# Designing an antibody Fv against a flavin reductase

Target, a flavin reductase from Eubacteriales (possibly a single domain of it): MKPLIVCFSQTGKTKKLCGCMAKSLDADFVELREIAHRGLVSAYTLGVYDAIRRKSGDILPVDSDIAEYETLIVASPVWAGNITPAMNDFIREYDLRGKTVYGFVTHAGGAGEALNLMRQELEQAGAVCPHILDLQATRELIYDVKAERKAFRLTDDGKLELREQDGDKKA

Starting Fv, with heavy (H:) and light (L:) chains each numbered sequentially: VH: EVQLQESGTELVKPGASVKISCKASGYTFTNHYMHWVKQRPEQGLEWIGYIFPKSNVAKYNEKFKVKATLTADQSSSTAYMQLNSLTSEDSAVYFCKRALVQGSGIEYWGQGTTLTVSS VL: DIELTQSPSSLSASLGGKVTITCKASQDISIFLGWYQHKPGKGPRLLIHYASKLAPGIPSRFRGSGSGRDYSFSISNLEGGDIATYYCLQDFDLETFGGGTKLEIK

Folding the sequences together gives this model.
Amino acid sequence: MKPLIVCFSQTGKTKKLCGCMAKSLDADFVELREIAHRGLVSAYTLGVYDAIRRKSGDILPVDSDIAEYETLIVASPVWAGNITPAMNDFIREYDLRGKTVYGFVTHAGGAGEALNLMRQELEQAGAVCPHILDLQATRELIYDVKAERKAFRLTDDGKLELREQDGDKKA
Amino acid sequence: EVQLQESGTELVKPGASVKISCKASGYTFTNHYMHWVKQRPEQGLEWIGYIFPKSNVAKYNEKFKVKATLTADQSSSTAYMQLNSLTSEDSAVYFCKRALVQGSGIEYWGQGTTLTVSS
Amino acid sequence: DIELTQSPSSLSASLGGKVTITCKASQDISIFLGWYQHKPGKGPRLLIHYASKLAPGIPSRFRGSGSGRDYSFSISNLEGGDIATYYCLQDFDLETFGGGTKLEIK
Repeated sequence: MKPLIVCFSQTGKTKKLCGCMAKSLDADFVELREIAHRGLVSAYTLGVYDAIRRKSGDILPVDSDIAEYETLIVASPVWAGNITPAMNDFIREYDLRGKTVYGFVTHAGGAGEALNLMRQELEQAGAVCPHILDLQATRELIYDVKAERKAFRLTDDGKLELREQDGDKKA
Repeated sequence: EVQLQESGTELVKPGASVKISCKASGYTFTNHYMHWVKQRPEQGLEWIGYIFPKSNVAKYNEKFKVKATLTADQSSSTAYMQLNSLTSEDSAVYFCKRALVQGSGIEYWGQGTTLTVSS
Repeated sequence: DIELTQSPSSLSASLGGKVTITCKASQDISIFLGWYQHKPGKGPRLLIHYASKLAPGIPSRFRGSGSGRDYSFSISNLEGGDIATYYCLQDFDLETFGGGTKLEIK
């Protein structure tokens, strides 16, 4: 019914897009927060290293009752072609069996193995993953989504899409 | 039941320091951010900062970065705020609150600690 | 730090009327803005989160809207119990309260 967006964001770009997604989909939202906060230098060095090694982060508990949601959207930036340690921790530590879980990943110019790795983690957790959307999170894309020139959709055939809004040229 | 019990009213002299406490119960203290908020009738509400008790890492509003020091004692499930070099501008009600869990719209607030700084 | 400019600083209205308060952020905060009611002698009360979503137990005559930098809050069918100071709060990056709006009912 109503989806829950589970978001990790380091710089805020993924979080901004997830806010727009929550509005478009009438979804609930929760942010994953690591117990030990990373600065920009630490994220770009140790965080990337942890992501490459497929380590779990150590996240704060998610206070939302995950069991109440049949549909989740897990959202994260890509670090060096991998999913983030925080997202690894969520997928591994929470009961996702039998849930429908979409992925949303943001990147600077390529997702590498992140989509395959995310699908693998979700399926190992017992979830059904219909689709993972990857986007290059440029300032222009964020502007277009904020301006409602593009909007997120969950389609009947199981896709998470960012679609052009048909211009209301005459309406 | 989640409860945040703050220390009682404080009357202190200018130049002194004070340490306000916030004792948490009804949840796992170490796993949730604790926030502090200053309230004055004419100046309104101001966010001071937060602390994450498990790591004792704190972040501050720039305005309070020198004035306030946030700490937490995991063994007693108590968060602390120390205010230094008190002036009349520090006279206020101080609230602790557990961070909002987005998606629920639920927050937990302490009852407030009234601090009066007078000569 | 993200700043919130809240307007007006005070307002007067009649019972049964409607008021509107605005909050402008210094940068894009997506939808991560809440509205609080504060009465003397009590702690603040969350009314709206996600810019537009009512907190549990809050009646629908309270409404919020907006995204990005520009946000609006309204109270319809004003009651005497609505006499309070209202604040916006951003929680996109750290937290910041707006300057507040003192509501009086004539």

All structures and outcomes here come from computer predictions of the interface, not from measurements.

## CDR-L1 and CDR-L2

In trial 1, is predicted binding tighter or looser after K to N at position L:53? In the starting design, our first reference, this lysine lies near the like charge of target K2.

Looser. The asparagine makes no lasting contact with the target. Removing a repulsion might be expected to help, so the contacts do not explain the decline.

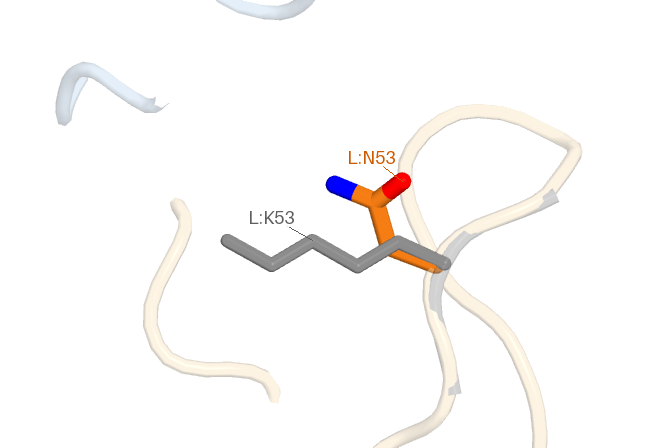
K to N at position L:53, with the old binder laid onto the new pose, the old side chain gray and the new one orange; target residues, blue in these close-ups, are too distant to draw here. In every panel, a dashed line is a polar contact in that particular model; the text goes by what most predictions agree on, which may be fewer bonds.

Should we expect trial 2, Y to D at position L:50, to boost binding? The tyrosine hydrogen-bonds to the backbone of target F29.

No, a steep decline is predicted. The aspartate holds no steady contact, although L:K53 gains a hydrogen bond to the backbone of target A27. Aspartate probably lacks the reach and broad surface of the ring, and its charge may be unwelcome near target D28.

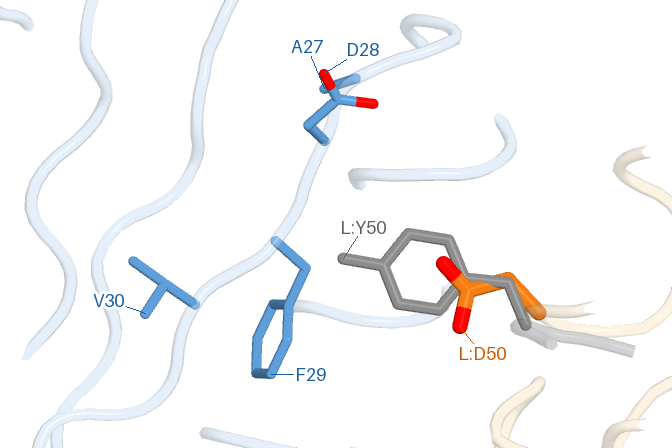
Y to D at position L:50, with target A27, D28, F29 and V30.

Would trial 3, F to D at position L:32, help or hurt the modelled interaction? The phenylalanine rests against target K15, G19 and F29.

It hurts badly. The variant cannot be placed on the target with confidence, so there are no new contacts to read. Glycine leaves room on a helix surface, and the ring likely fills the space over G19 in a way that a small, charged group cannot.

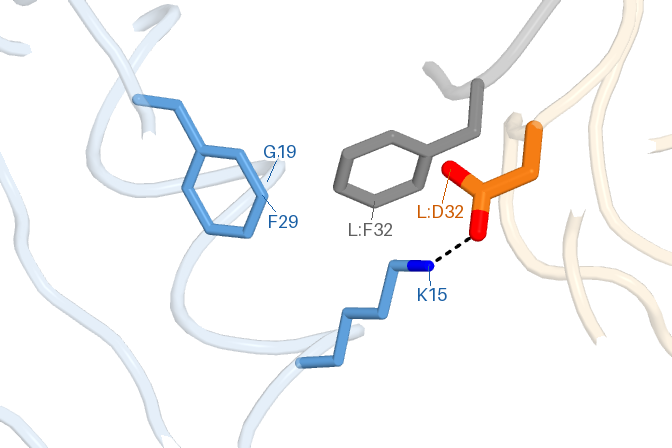
F to D at position L:32, with target K15, G19 and F29.

Would swapping the reference for trial 4, Y to R at position L:50, improve our predicted hit? This again replaces the tyrosine that bonds to the backbone of target F29.

No, it is a large setback. The arginine hydrogen-bonds to the backbones of target A27 and F29, lies against D28 and F29, and forms a salt bridge with D28. Meanwhile, H:Q102 loses its packing against target F29. The new bonds alone would not suggest such a drop. Since both charges fare poorly here, the position may favor an uncharged ring.

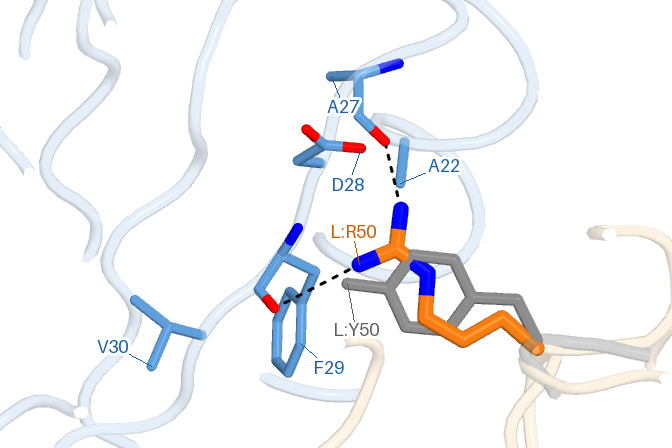
Y to R at position L:50, with target A22, A27, D28, F29 and V30.

What happens to predicted binding in trial 5, with F to E at position L:32? The ring being replaced touches target K15, G19 and F29.

Binding gets much weaker, and the pose is uncertain. Glutamate is longer than aspartate and could in principle pair with K15, but that apparently cannot replace nonpolar packing.

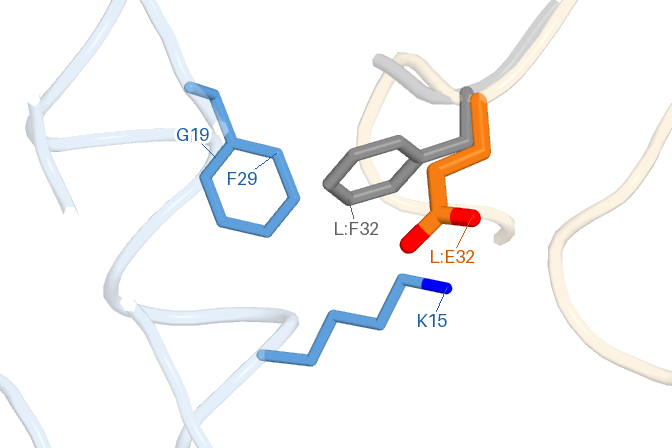
F to E at position L:32, laid onto the earlier design's pose, with target K15, G19 and F29.

Is computed binding tighter or looser after trial 6, F to T at position L:32? An uncharged residue now replaces the ring that meets target K15, G19 and F29.

Far looser. Again no reliable pose emerges, so negative charge cannot be the whole problem. Threonine is probably too small and polar to cover this patch.

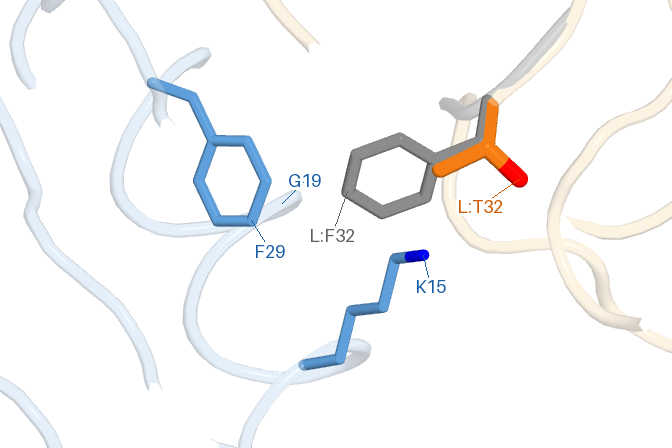
F to T at position L:32, laid onto the earlier design's pose, with target K15, G19 and F29.

## The light chain along the target helix

Should we expect a boost from trial 7, I to V at position L:31? The isoleucine sits against target G19.

Yes, a boost is predicted, and this variant becomes the reference. Valine keeps the G19 contact and adds target C20. L:Y50 and L:K53 now both lean on target K23, and L:K53 hydrogen-bonds to its backbone and no longer sits near target K2. Trimming one carbon may let the light chain settle more snugly along the helix.

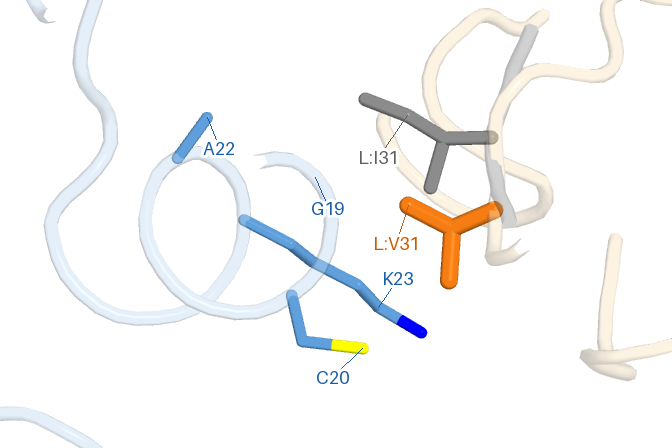
I to V at position L:31, with target G19, C20, A22 and K23.

Would trial 8, F to W at position L:92, help or hurt predicted binding? This CDR-L3 phenylalanine lies against target K15 and K16, and its backbone hydrogen-bonds to K15.

Neither, really, so the reference stays. Tryptophan keeps those contacts and also reaches target G12, but L:D28 loses its packing against target K146, and L:V31 its packing against C20. Either ring seems able to cover the hydrocarbon stems of the lysines, and the gain and losses may cancel.

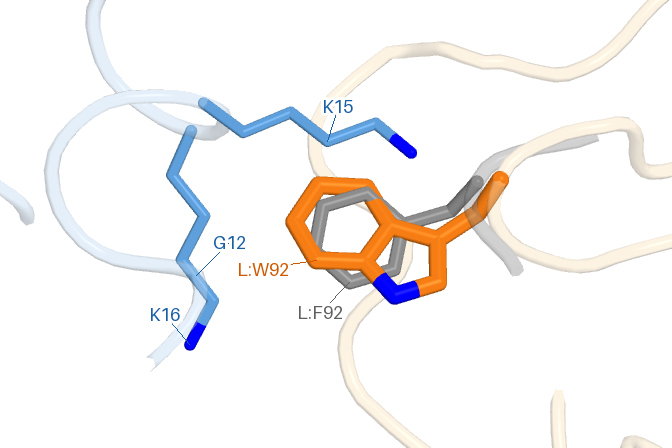
F to W at position L:92, with target G12, K15 and K16.

Would adopting trial 9, Y to W at position L:50, improve our predicted hit? In the current reference, the tyrosine touches target A22 and K23 and hydrogen-bonds to the backbone of A27.

No, it is a lateral change and is not kept. Tryptophan gives up the hydrogen bond and nestles against target G19, A22 and F29. Taken with the aspartate and arginine results, this suggests that an aromatic surface matters more here than any particular hydrogen bond.

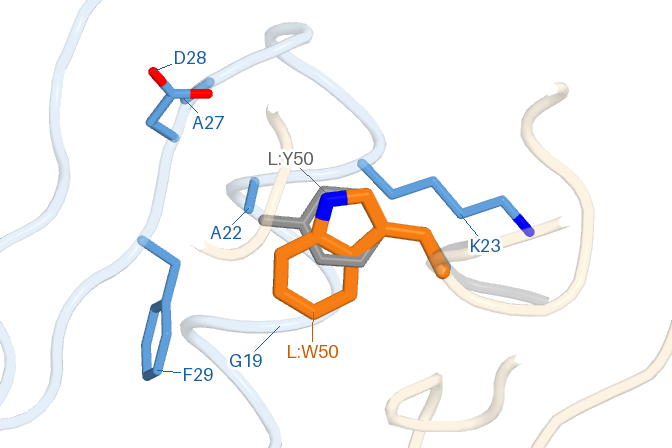
Y to W at position L:50, with target G19, A22, K23, A27, D28 and F29.

What happens to modelled binding if we go with trial 10, F to Q at position L:92? The phenylalanine covers target K15 and K16, with a backbone hydrogen bond to K15.

It weakens sharply, and no trustworthy pose is found. Glutamine could offer the same backbone bond, so the ring shared by phenylalanine and tryptophan is probably what counts.

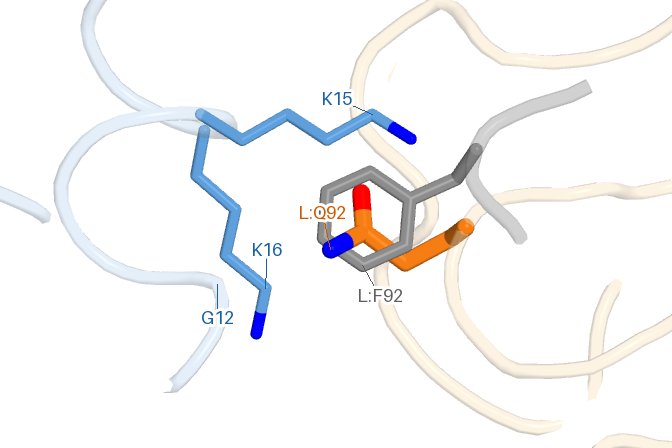
F to Q at position L:92, with target G12, K15 and K16.

Is predicted binding tighter or looser after trial 11, F to Q at position L:32? In this reference too, the ring contacts target K15, G19 and F29.

Much looser, with the binder's placement left in doubt. Short or long, charged or neutral, every polar replacement tried here fares badly, which points to a need for a large hydrophobic side chain.

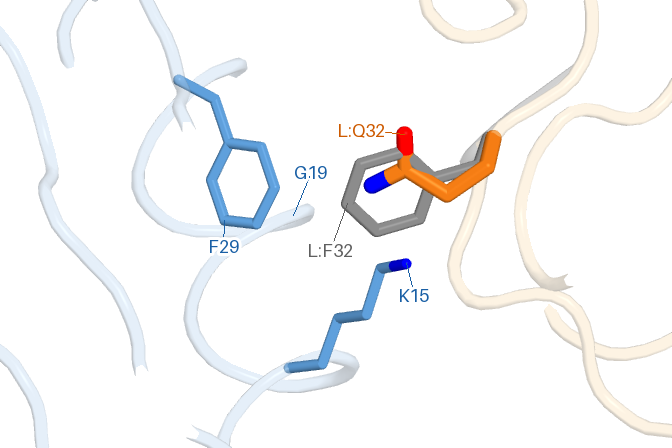
F to Q at position L:32, laid onto the earlier design's pose, with target K15, G19 and F29.

## The heavy-chain loops and CDR-L3

Should we expect trial 12, Y to D at position H:33, to boost binding? This CDR-H1 tyrosine hydrogen-bonds to target R33 and presses against target D63.

No, little change is predicted, and the reference stands. The aspartate forms a salt bridge with R33, still touches D63 and makes a backbone hydrogen bond to it. H:Y50 also gains a hydrogen bond to target R33. However, the new negative charge sits close to that of D63, and the repulsion may offset the gains.

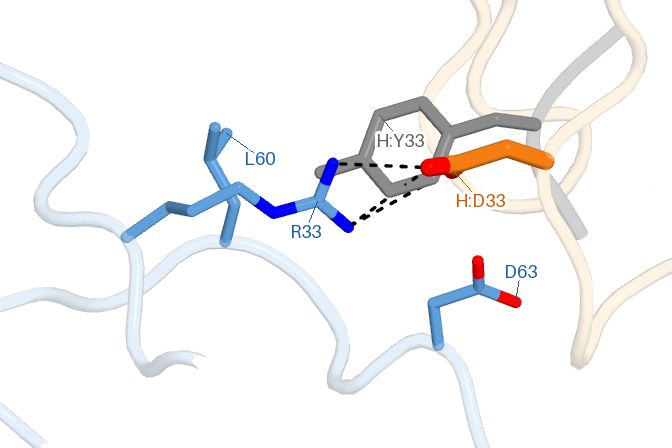
Y to D at position H:33, with target R33, L60 and D63.

Would trial 13, D to T at position L:91, help or hurt the computed interaction? This CDR-L3 aspartate only grazes target K15.

It helps, and the variant becomes the reference. Threonine makes equally faint contact with K15, while L:V31 gains packing against target K23. Direct contacts at L:91 do not explain the gain. One possibility is an indirect effect on how the neighboring loops sit.

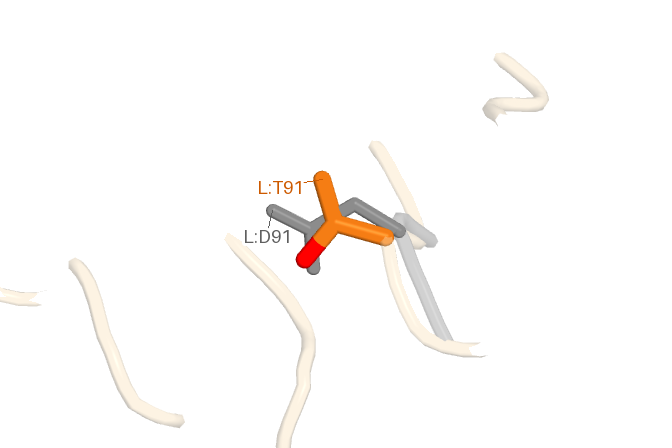
D to T at position L:91, with no target residue near enough to draw.

Would exchanging the reference for trial 14, S to Q at position H:104, improve our predicted hit? This CDR-H3 serine hydrogen-bonds through its backbone to target D28.

No, it is a sideways move and is set aside. Glutamine lies against target D28 and hydrogen-bonds to it and to target Y69. H:V101 gains contact with target S64, and L:K53 a salt bridge with target D26, but L:V31 loses its packing against target C20 and K23. The added polar contacts seem to be paid for along the helix.

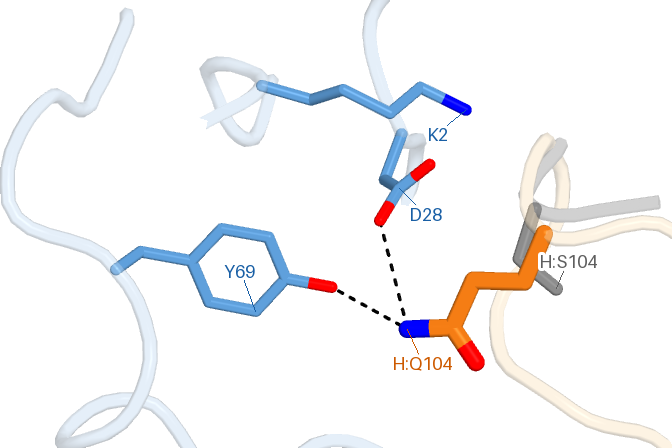
S to Q at position H:104, with target K2, D28 and Y69.

What happens to predicted binding in trial 15, with M to L at position H:34? This CDR-H1 methionine has no consistent contact with the target.

Nothing really; it is roughly unchanged, and the mutation is not kept. Leucine makes no steady contact either, and a swap between similar hydrophobic residues probably leaves the binding surface alone.

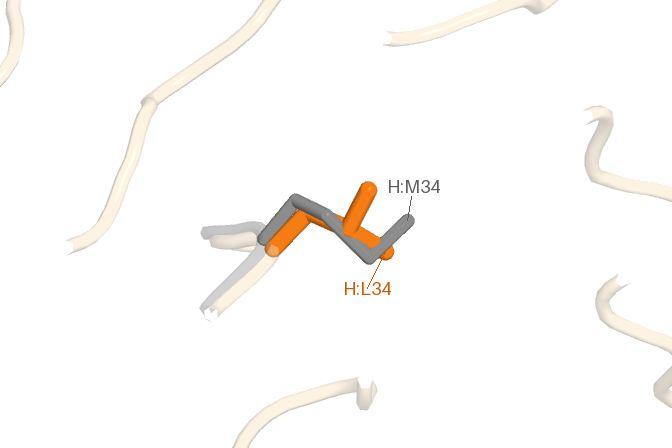
M to L at position H:34, with no target residue near enough to draw.

## The whole interface

The best design is that of trial 13, carrying I to V at position L:31 and D to T at position L:91. It is predicted to bind far better than the start, with a confidently modelled interface.

Its sequence: VH: EVQLQESGTELVKPGASVKISCKASGYTFTNHYMHWVKQRPEQGLEWIGYIFPKSNVAKYNEKFKVKATLTADQSSSTAYMQLNSLTSEDSAVYFCKRALVQGSGIEYWGQGTTLTVSS VL: DIELTQSPSSLSASLGGKVTITCKASQDISVFLGWYQHKPGKGPRLLIHYASKLAPGIPSRFRGSGSGRDYSFSISNLEGGDIATYYCLQTFDLETFGGGTKLEIK

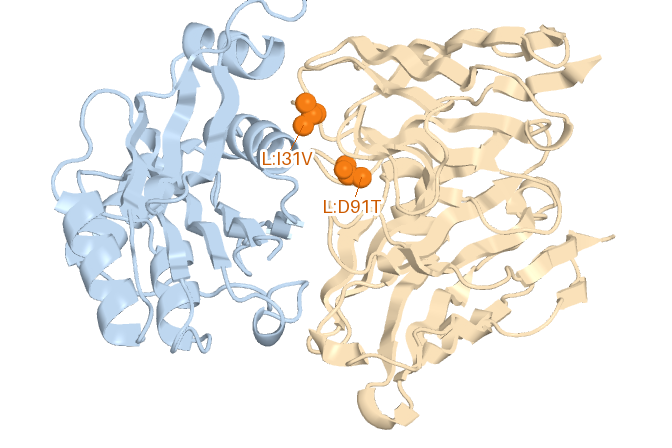
The final complex, with the target pale blue, the binder pale orange and the side chains that differ from the start as orange spheres.

## What this target wants from a binder

The predictions favor light-chain aromatic rings against the target helix spanning K15 to K23 and the adjacent strand. Keep phenylalanine at L:32, over target K15, G19 and F29. Use phenylalanine or tryptophan at L:92, against target K15 and K16, and tyrosine or tryptophan at L:50, beside target A22.

Around these rings, the models prefer a compact valine to isoleucine at L:31, threonine to aspartate at L:91, and lysine to asparagine at L:53. In the final model, L:D28 also forms salt bridges with target K16 and K146, though no trial varies it.

The heavy chain meets target D28 and F29 through CDR-H3, and the loop from target L60 to D65 through CDR-H1 and CDR-H2. The mutations tried on this chain are tolerated but bring no predicted gain.

Avoid polar or charged replacements for the three light-chain rings. An added salt bridge or hydrogen bond is not enough to expect tighter binding, especially when it sits beside a like charge or comes with lost packing.